A tyrosine exposed on a helix of the chromosomal replication initiator DnaA from Alphaproteobacteria was the most distinctive residue of this site, offering both a ring to pack against and a hydroxyl for hydrogen bonds. A helical minibinder of 75 residues was mutated against this target. All structures and binding outcomes described here were computed rather than measured.

Target sequence: MERAARQKDELNVRLAAGITGFSLGIPSEAILNGEQREHRIARARQVAMYLSHVVLGMSLARIAAATGRDRSTVAYGCHKIEDFRDDPRMDDWLDDLEIRLRSAAGLDAGMRPPSPPPAEHLPLT

Starting binder: RRRERRERRQRIYEEEEGSLGDQIEFLGESAEHIEDLKQRLANGEDDDEDEVEDKLNFVIKLYPMNLKIILKRLQ

Modelled complex:
């Protein structure tokens, strides 16, 4: 039971990392691996953790376990991203990621995608 | 408006802890994290010293918030 819940948490965080990475041009595996020291990758990880929290409803402890990070590091990351939203460009960008993640996660009962659904592929390129 | 959104989201980590044991474990984890960050600053690690100091200040603030939650639940 706990193993299945952990696997679900890991898949959810991977989905958030995929949404973030697609927007930034960073592979989701680089975001998730945790050994990257590049500032851009570290920031992308913070965004992925943030989206997992505010969109997917994951607790900070669950995100920490799924990412192999300390809970205080996850809390810091969420705090930092929220501060960045004082910049309206960052706020708009994060709003868009939230919409995309809800859609990808099937949480869009009140947020319907446009009617002309893709014939063949995911919205991601 | 943005301040109200930020305040609402920042309260998430004050109230999302699980069992009392989980919160006590988090308090210990935070204390270890504080000591690690202090040591990095003292050793002159130059990766993101501004980021390390910012994180240290945040975790120092987080510690007493978690302690208050634990004390409240012990009542």
């Amino acid at each position: 039971m706990e193993r299945a819940a952990r696997q679900k948490d890991e898949l959810n965080v991977r989905l958030a990392a995929g949404i973030t990475g697609f927007s930034l041009g960073i592979p989701s595996e680089a975001i998730l691996n945790g050994e990257q020291r590049e500032h851009r990758i570290a920031r992308a990880r913070q965004v992925a953790m943030y989206l997992s929290h505010v969109v997917l409803g994951m607790s900070l402890a669950r995100i920490a376990a799924a990412t192999g990070r300390d809970r205080s590091t996850v809390a810091y990351g969420c705090h930092k991203i929220e501060d960045f939203r004082d910049d309206p460009r960052m706020d708009d960008w994060l709003d868009d990621l939230e919409i995309r993640l809800r859609s990808a996660a099937g949480l869009d009962a009140g947020m319907r995608p446009p009617s002309p659904p893709p014939a063949e592929h995911l919205p991601l390129t | 408006r943005r301040r109200e959104r930020r305040e609402r989201r920042q309260r998430i980590y004050e109230e999302e802890e699980g069992s009392l044991g989980d919160q006590i474990e988090f308090l210990g984890e935070s204390a270890e994290h504080i000591e690690d960050l202090k040591q990095r600053l003292a050793n002159g690690e130059d990766d993101d010293e501004d980021e390390v100091e910012d994180k240290l200040n945040f975790v120092i603030k987080l510690y007493p918030m978690n302690l208050k939650i634990i004390l409240k639940r012990l009542q």

Each variant was compared with the reference, the best design up to that point. Mutations were always in the binder, and residues belong to it unless marked as the target's.

The first variant, F58H, changed a phenylalanine in helix 3 that lay against target A75, Y76 and H79. It ranked worse. The binder could not be placed reliably, but a smaller, more polar ring probably suited this patch less well.

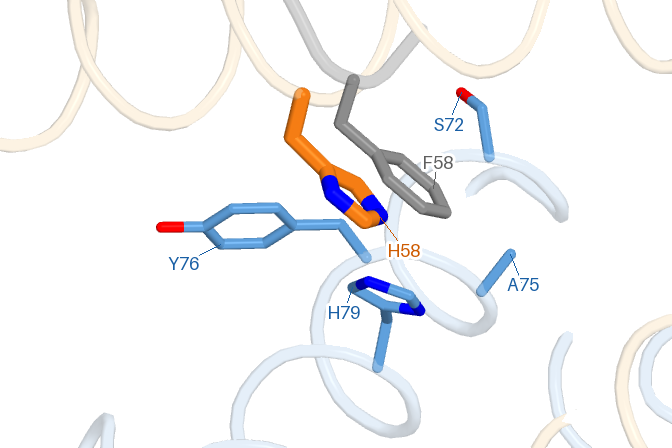
F58H near target S72, A75, Y76 and H79, with the old side chain gray, the new one orange and target residues blue. Here and below, any dashes link polar atoms that lie close in one sampled model; only those that persist from model to model count as bonds in the text.

F26Y added a hydroxyl to a helix 2 ring resting on target R71 and S72. Predicted affinity rose, and the variant became the reference. Y26 kept the same partners, while I12 reached target H79, and R5 and E15 gained hydrogen bonds to the target backbone at R85 and L60, respectively. The hydroxyl may have helped by adjusting how the binder sat.

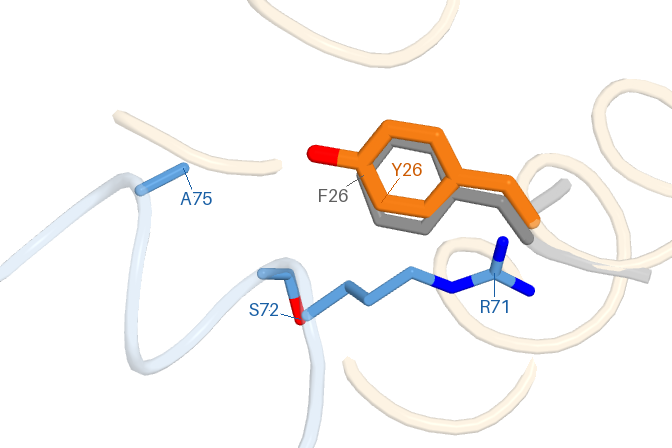
F26Y beside target R71, S72 and A75.

F58I put a branched aliphatic side chain in place of the ring covering target A75, Y76 and H79. The predicted loss was large, and no dependable pose emerged. Taken with F58H, this suggested that the position needed both a flat ring and hydrophobic character.

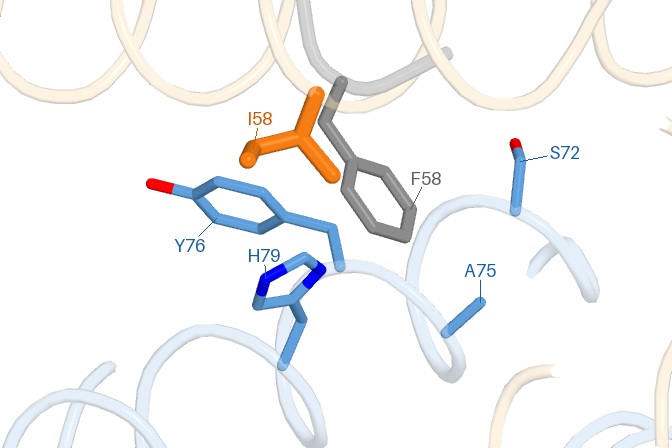
F58I with target S72, A75, Y76 and H79.

R5Q neutralized a helix 1 arginine that leaned on target R85, hydrogen-bonded to its backbone and formed a salt bridge with target D86. The mutation was predicted to be tolerated, and the reference stayed unchanged. Glutamine hydrogen-bonded to target D86 and the backbone of target E82, apparently replacing what was lost.

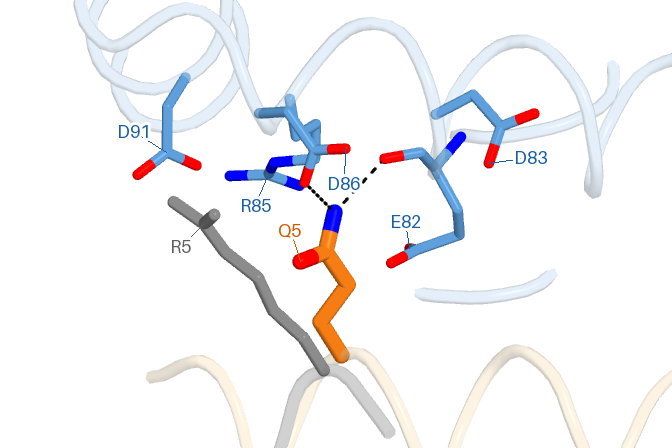
R5Q among target E82, D83, R85, D86 and D91.

R5K kept the charge of that same arginine beside target R85 and D86. Predicted affinity fell. Lysine retained the backbone bond, but paired with target D91 instead of D86 and sat near the positive charge of target R85. Reaching D86, as both arginine and glutamine did, may have mattered more than charge.

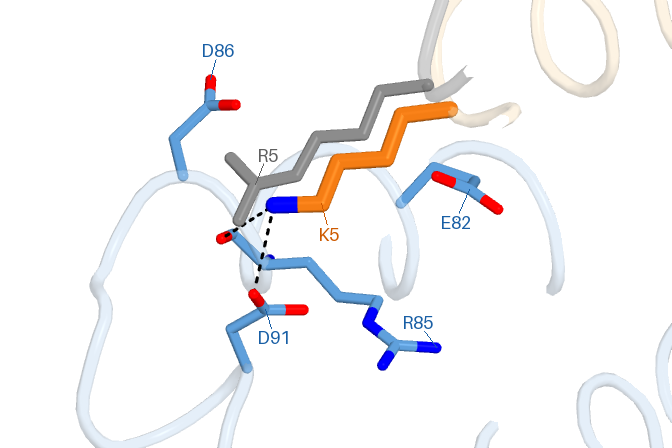
R5K with target E82, R85, D86 and D91.

E15D shortened a loop glutamate that touched target S59 and L60 and hydrogen-bonded to the latter's backbone. This variant ranked far better and became the reference. D15 stayed against target L60 and formed a salt bridge with target R71, which also gained contacts from E29 and the E17 backbone. The shorter side chain probably placed its carboxylate where it could hold this arginine among several partners.

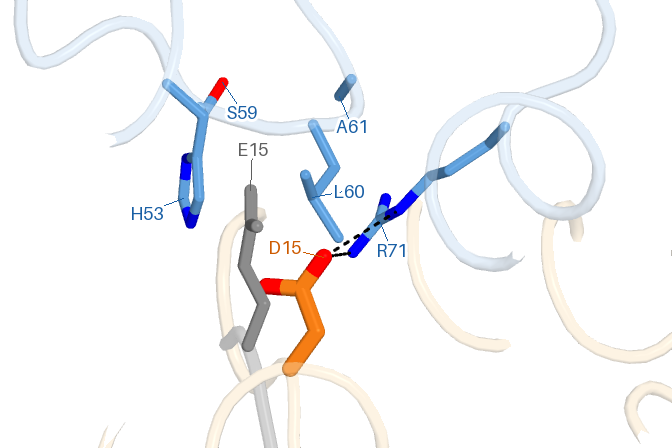
E15D alongside target H53, S59, L60, A61 and R71.

R1E reversed the charge of the N-terminal residue, which formed salt bridges with target D91 and D95 while lying near target R85. It was predicted to impair binding. E1 found no lasting partner, plausibly because the two aspartates now repelled it.

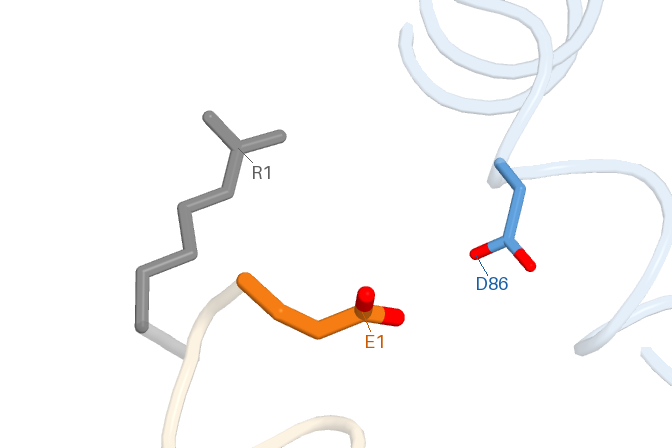
R1E and target D86, with the old binder laid onto the new pose.

E29Y replaced a helix 2 glutamate that lay against target D70 and R71 and hydrogen-bonded to the target backbone at R71 and S72. Predicted affinity fell sharply, and the model settled on no reliable arrangement. Any relief of repulsion from target D70 may have been outweighed by crowding from the ring.

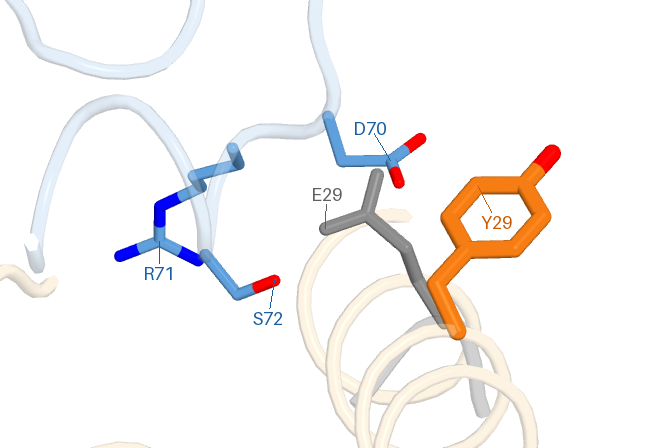
E29Y next to target D70, R71 and S72.

R8K altered a helix 1 arginine that contacted target V54 and formed a salt bridge with target E82. It was predicted to be severely damaging. The resulting pose was uncertain, but since the charge was preserved, arginine's reach or its flat, hydrogen-bonding guanidinium group was probably what counted.

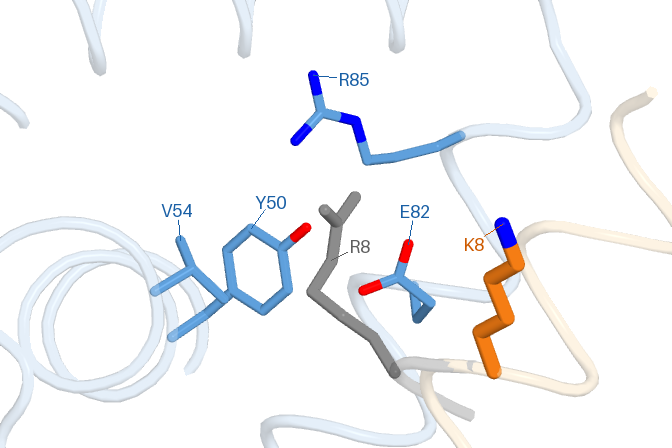
R8K laid onto the earlier design's pose, with target Y50, V54, E82 and R85.

Q10R added a positive charge at a helix 1 position with no persistent target contact. The variant ranked better and was carried forward. R10 made no lasting contact either, so the interface did not explain the gain.

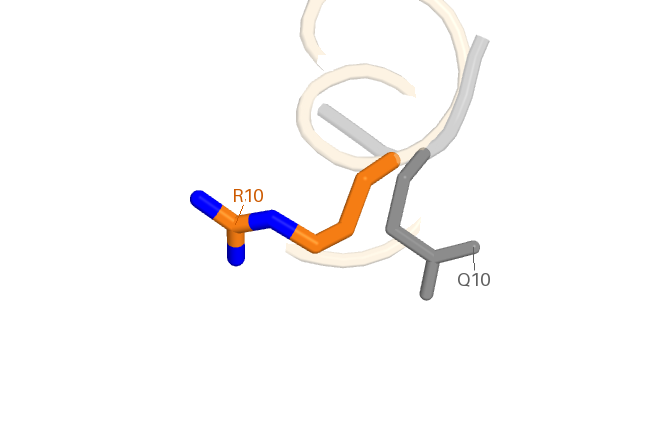
Q10R, with no target residue near enough to draw.

E51Y replaced a helix 3 glutamate that formed a salt bridge with target R43 and both touched and hydrogen-bonded to target Y76, the exposed tyrosine. Predicted affinity was about the same, and E51 was retained. Y51 still lay against target Y76, while K55 gained a hydrogen bond to target T73. These contacts may have offset the lost polar bonds.

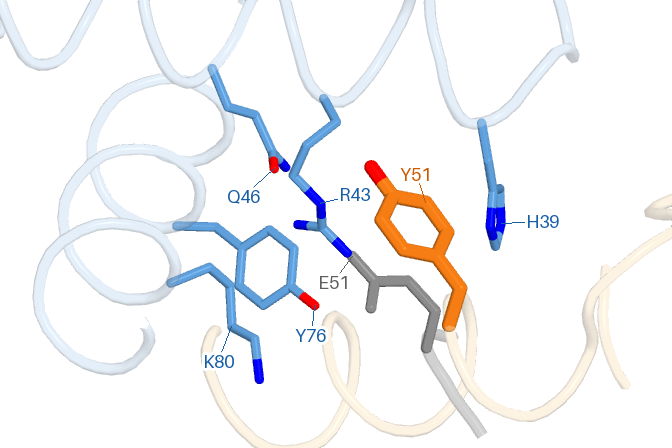
E51Y amid target H39, R43, Q46, Y76 and K80.

E17D shortened a loop residue that touched target S59 and bonded through its own backbone to target R71. It was predicted to be advantageous and entered the reference. D17 kept the bond and lost the serine contact. No new contact explained the result, though aspartate might have favored the loop's bound shape.

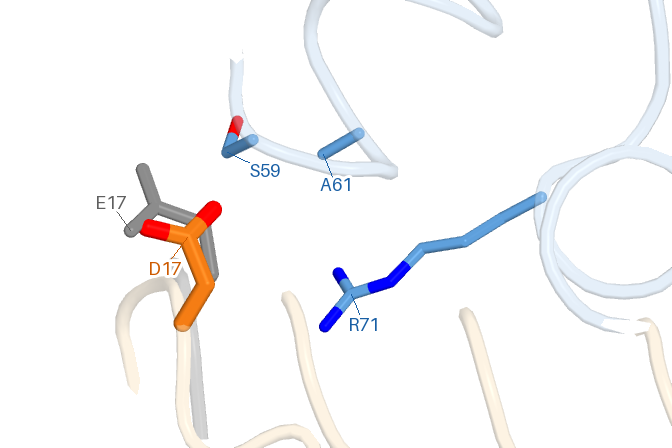
E17D near target S59, A61 and R71.

Y26F removed the hydroxyl from the ring on target R71 and S72, restoring the starting residue. It ranked far worse. The ring kept its partners, but D17 lost its bond to target R71, E29 stopped packing against that arginine, and I12 left target L60. As with F26Y, the hydroxyl seemed to act indirectly, here by supporting the contacts around the arginine.

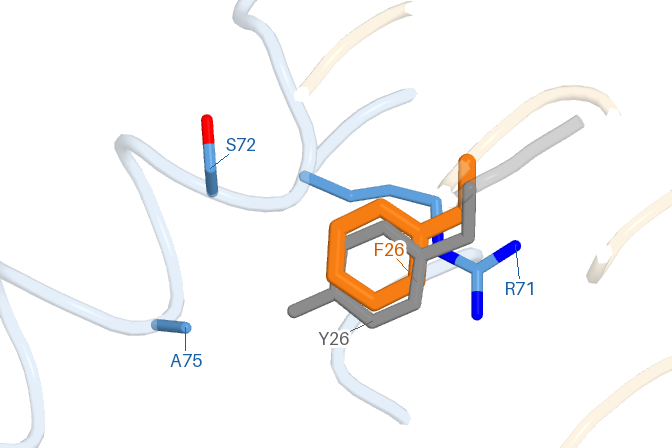
Y26F beside target R71, S72 and A75.

E29D shortened the glutamate lying against target D70 and R71 and bonded to the latter's backbone. The mutation was predicted to be tolerated but was not kept. D29 had no sustained target contact, while V59 touched target S72. Because the glutamate's contacts could be spared, bulk was the likelier problem with E29Y.

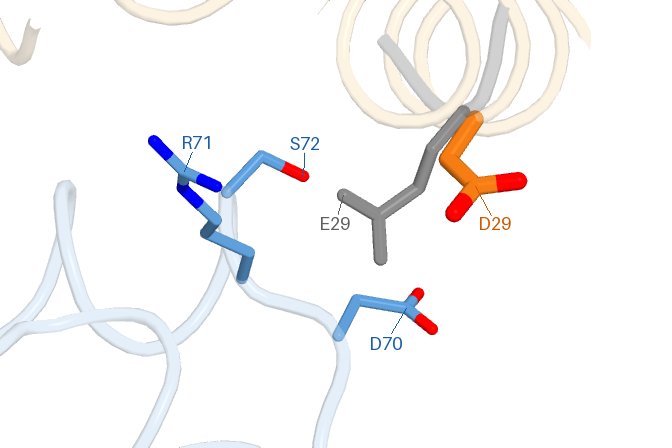
E29D with target D70, R71 and S72.

E51H put an imidazole in place of the carboxylate linking target R43 and Y76. The result was a predicted loss. H51 did not engage the target, and D54 no longer packed against target Y76. New salt bridges from E49 and D50 to target R69 and R43, respectively, apparently did not compensate.

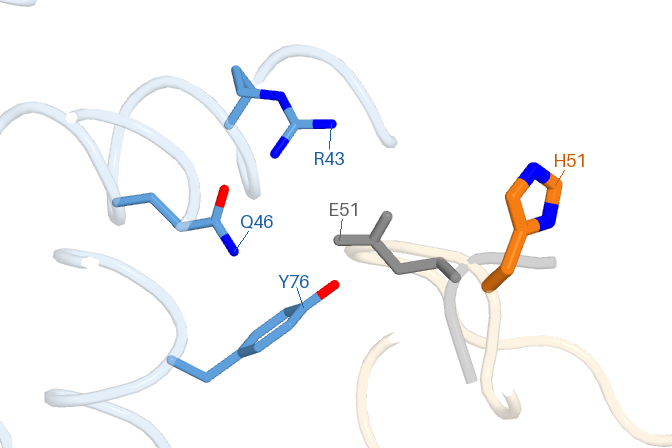
E51H near target R43, Q46 and Y76.

E51Q exchanged the same link to target R43 and Y76 for a neutral amide. Predicted affinity fell. Q51 only grazed target H39, Q46 and Y76, and I12 lost target L60, as it had with histidine. Across this position, firm contact with target Y76, which glutamate and tyrosine both made, seemed more important than charge.

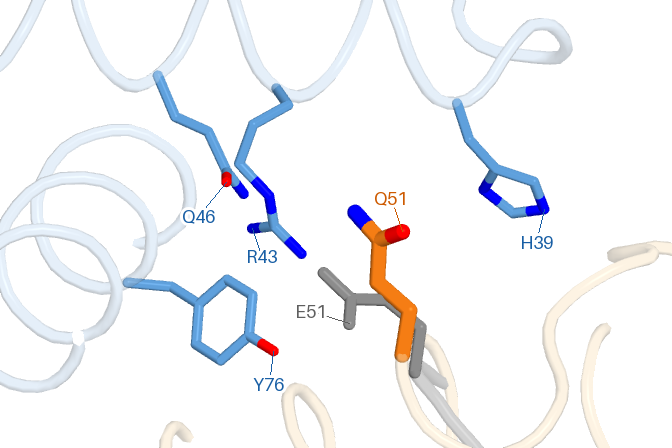
E51Q with target H39, R43, Q46 and Y76.

V59Y enlarged a helix 3 valine that had no consistent target contact in the reference. It was predicted to improve binding and was kept. Y59 lay against target S72 and hydrogen-bonded to its backbone. E29 and H33 gave up some packing but gained hydrogen bonds to target S72 and D70, respectively. Tyrosine probably spanned a gap that valine could not reliably close.

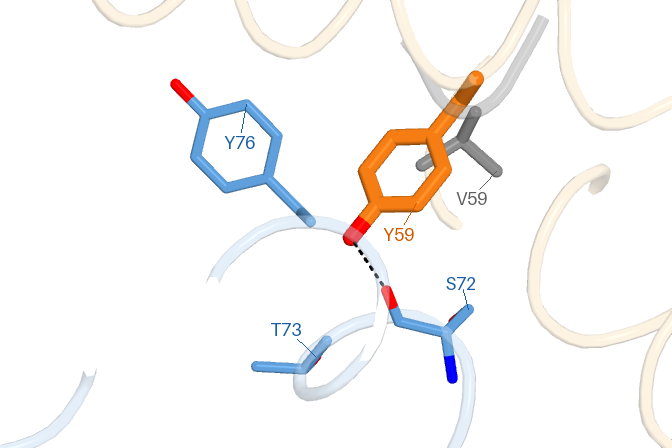
V59Y beside target S72, T73 and Y76.

This last variant was the best overall. It carried Q10R, E15D, E17D, F26Y and V59Y, ranked far better than the start, and had a confidently predicted interface.

Final binder: RRRERRERRRRIYEDEDGSLGDQIEYLGESAEHIEDLKQRLANGEDDDEDEVEDKLNFYIKLYPMNLKIILKRLQ

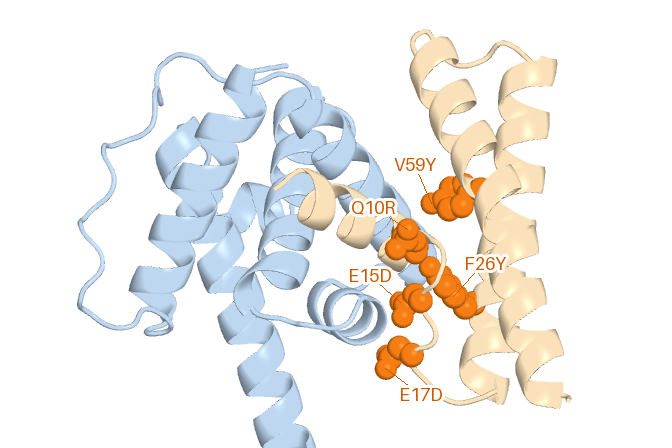
The whole final complex, with the target pale blue, the binder pale orange and side chains that differ from the start as orange spheres.

The predictions favored a binder that surrounded target R71 and S72. This meant short acidic residues at loop positions 15 and 17, the first pairing with the arginine and the second bonding through its backbone, together with tyrosines at 26 and 59. Around target Y76, they favored phenylalanine at 58 and a residue at 51 that kept hold of the ring, either glutamate or tyrosine. Along the target's acidic stretch from E82 to D95, they favored arginines at 1 and 8, and arginine or glutamine at 5. Arginine at 10 was also preferred, for no evident reason.

The predictions disfavored lysine at 5 or 8, glutamate at 1, phenylalanine at 26, a bulky ring at 29, histidine or glutamine at 51, and histidine or isoleucine at 58. Several of these were conservative substitutions, so side-chain length, shape and hydrogen bonding appeared to deserve as much attention as charge or hydrophobicity.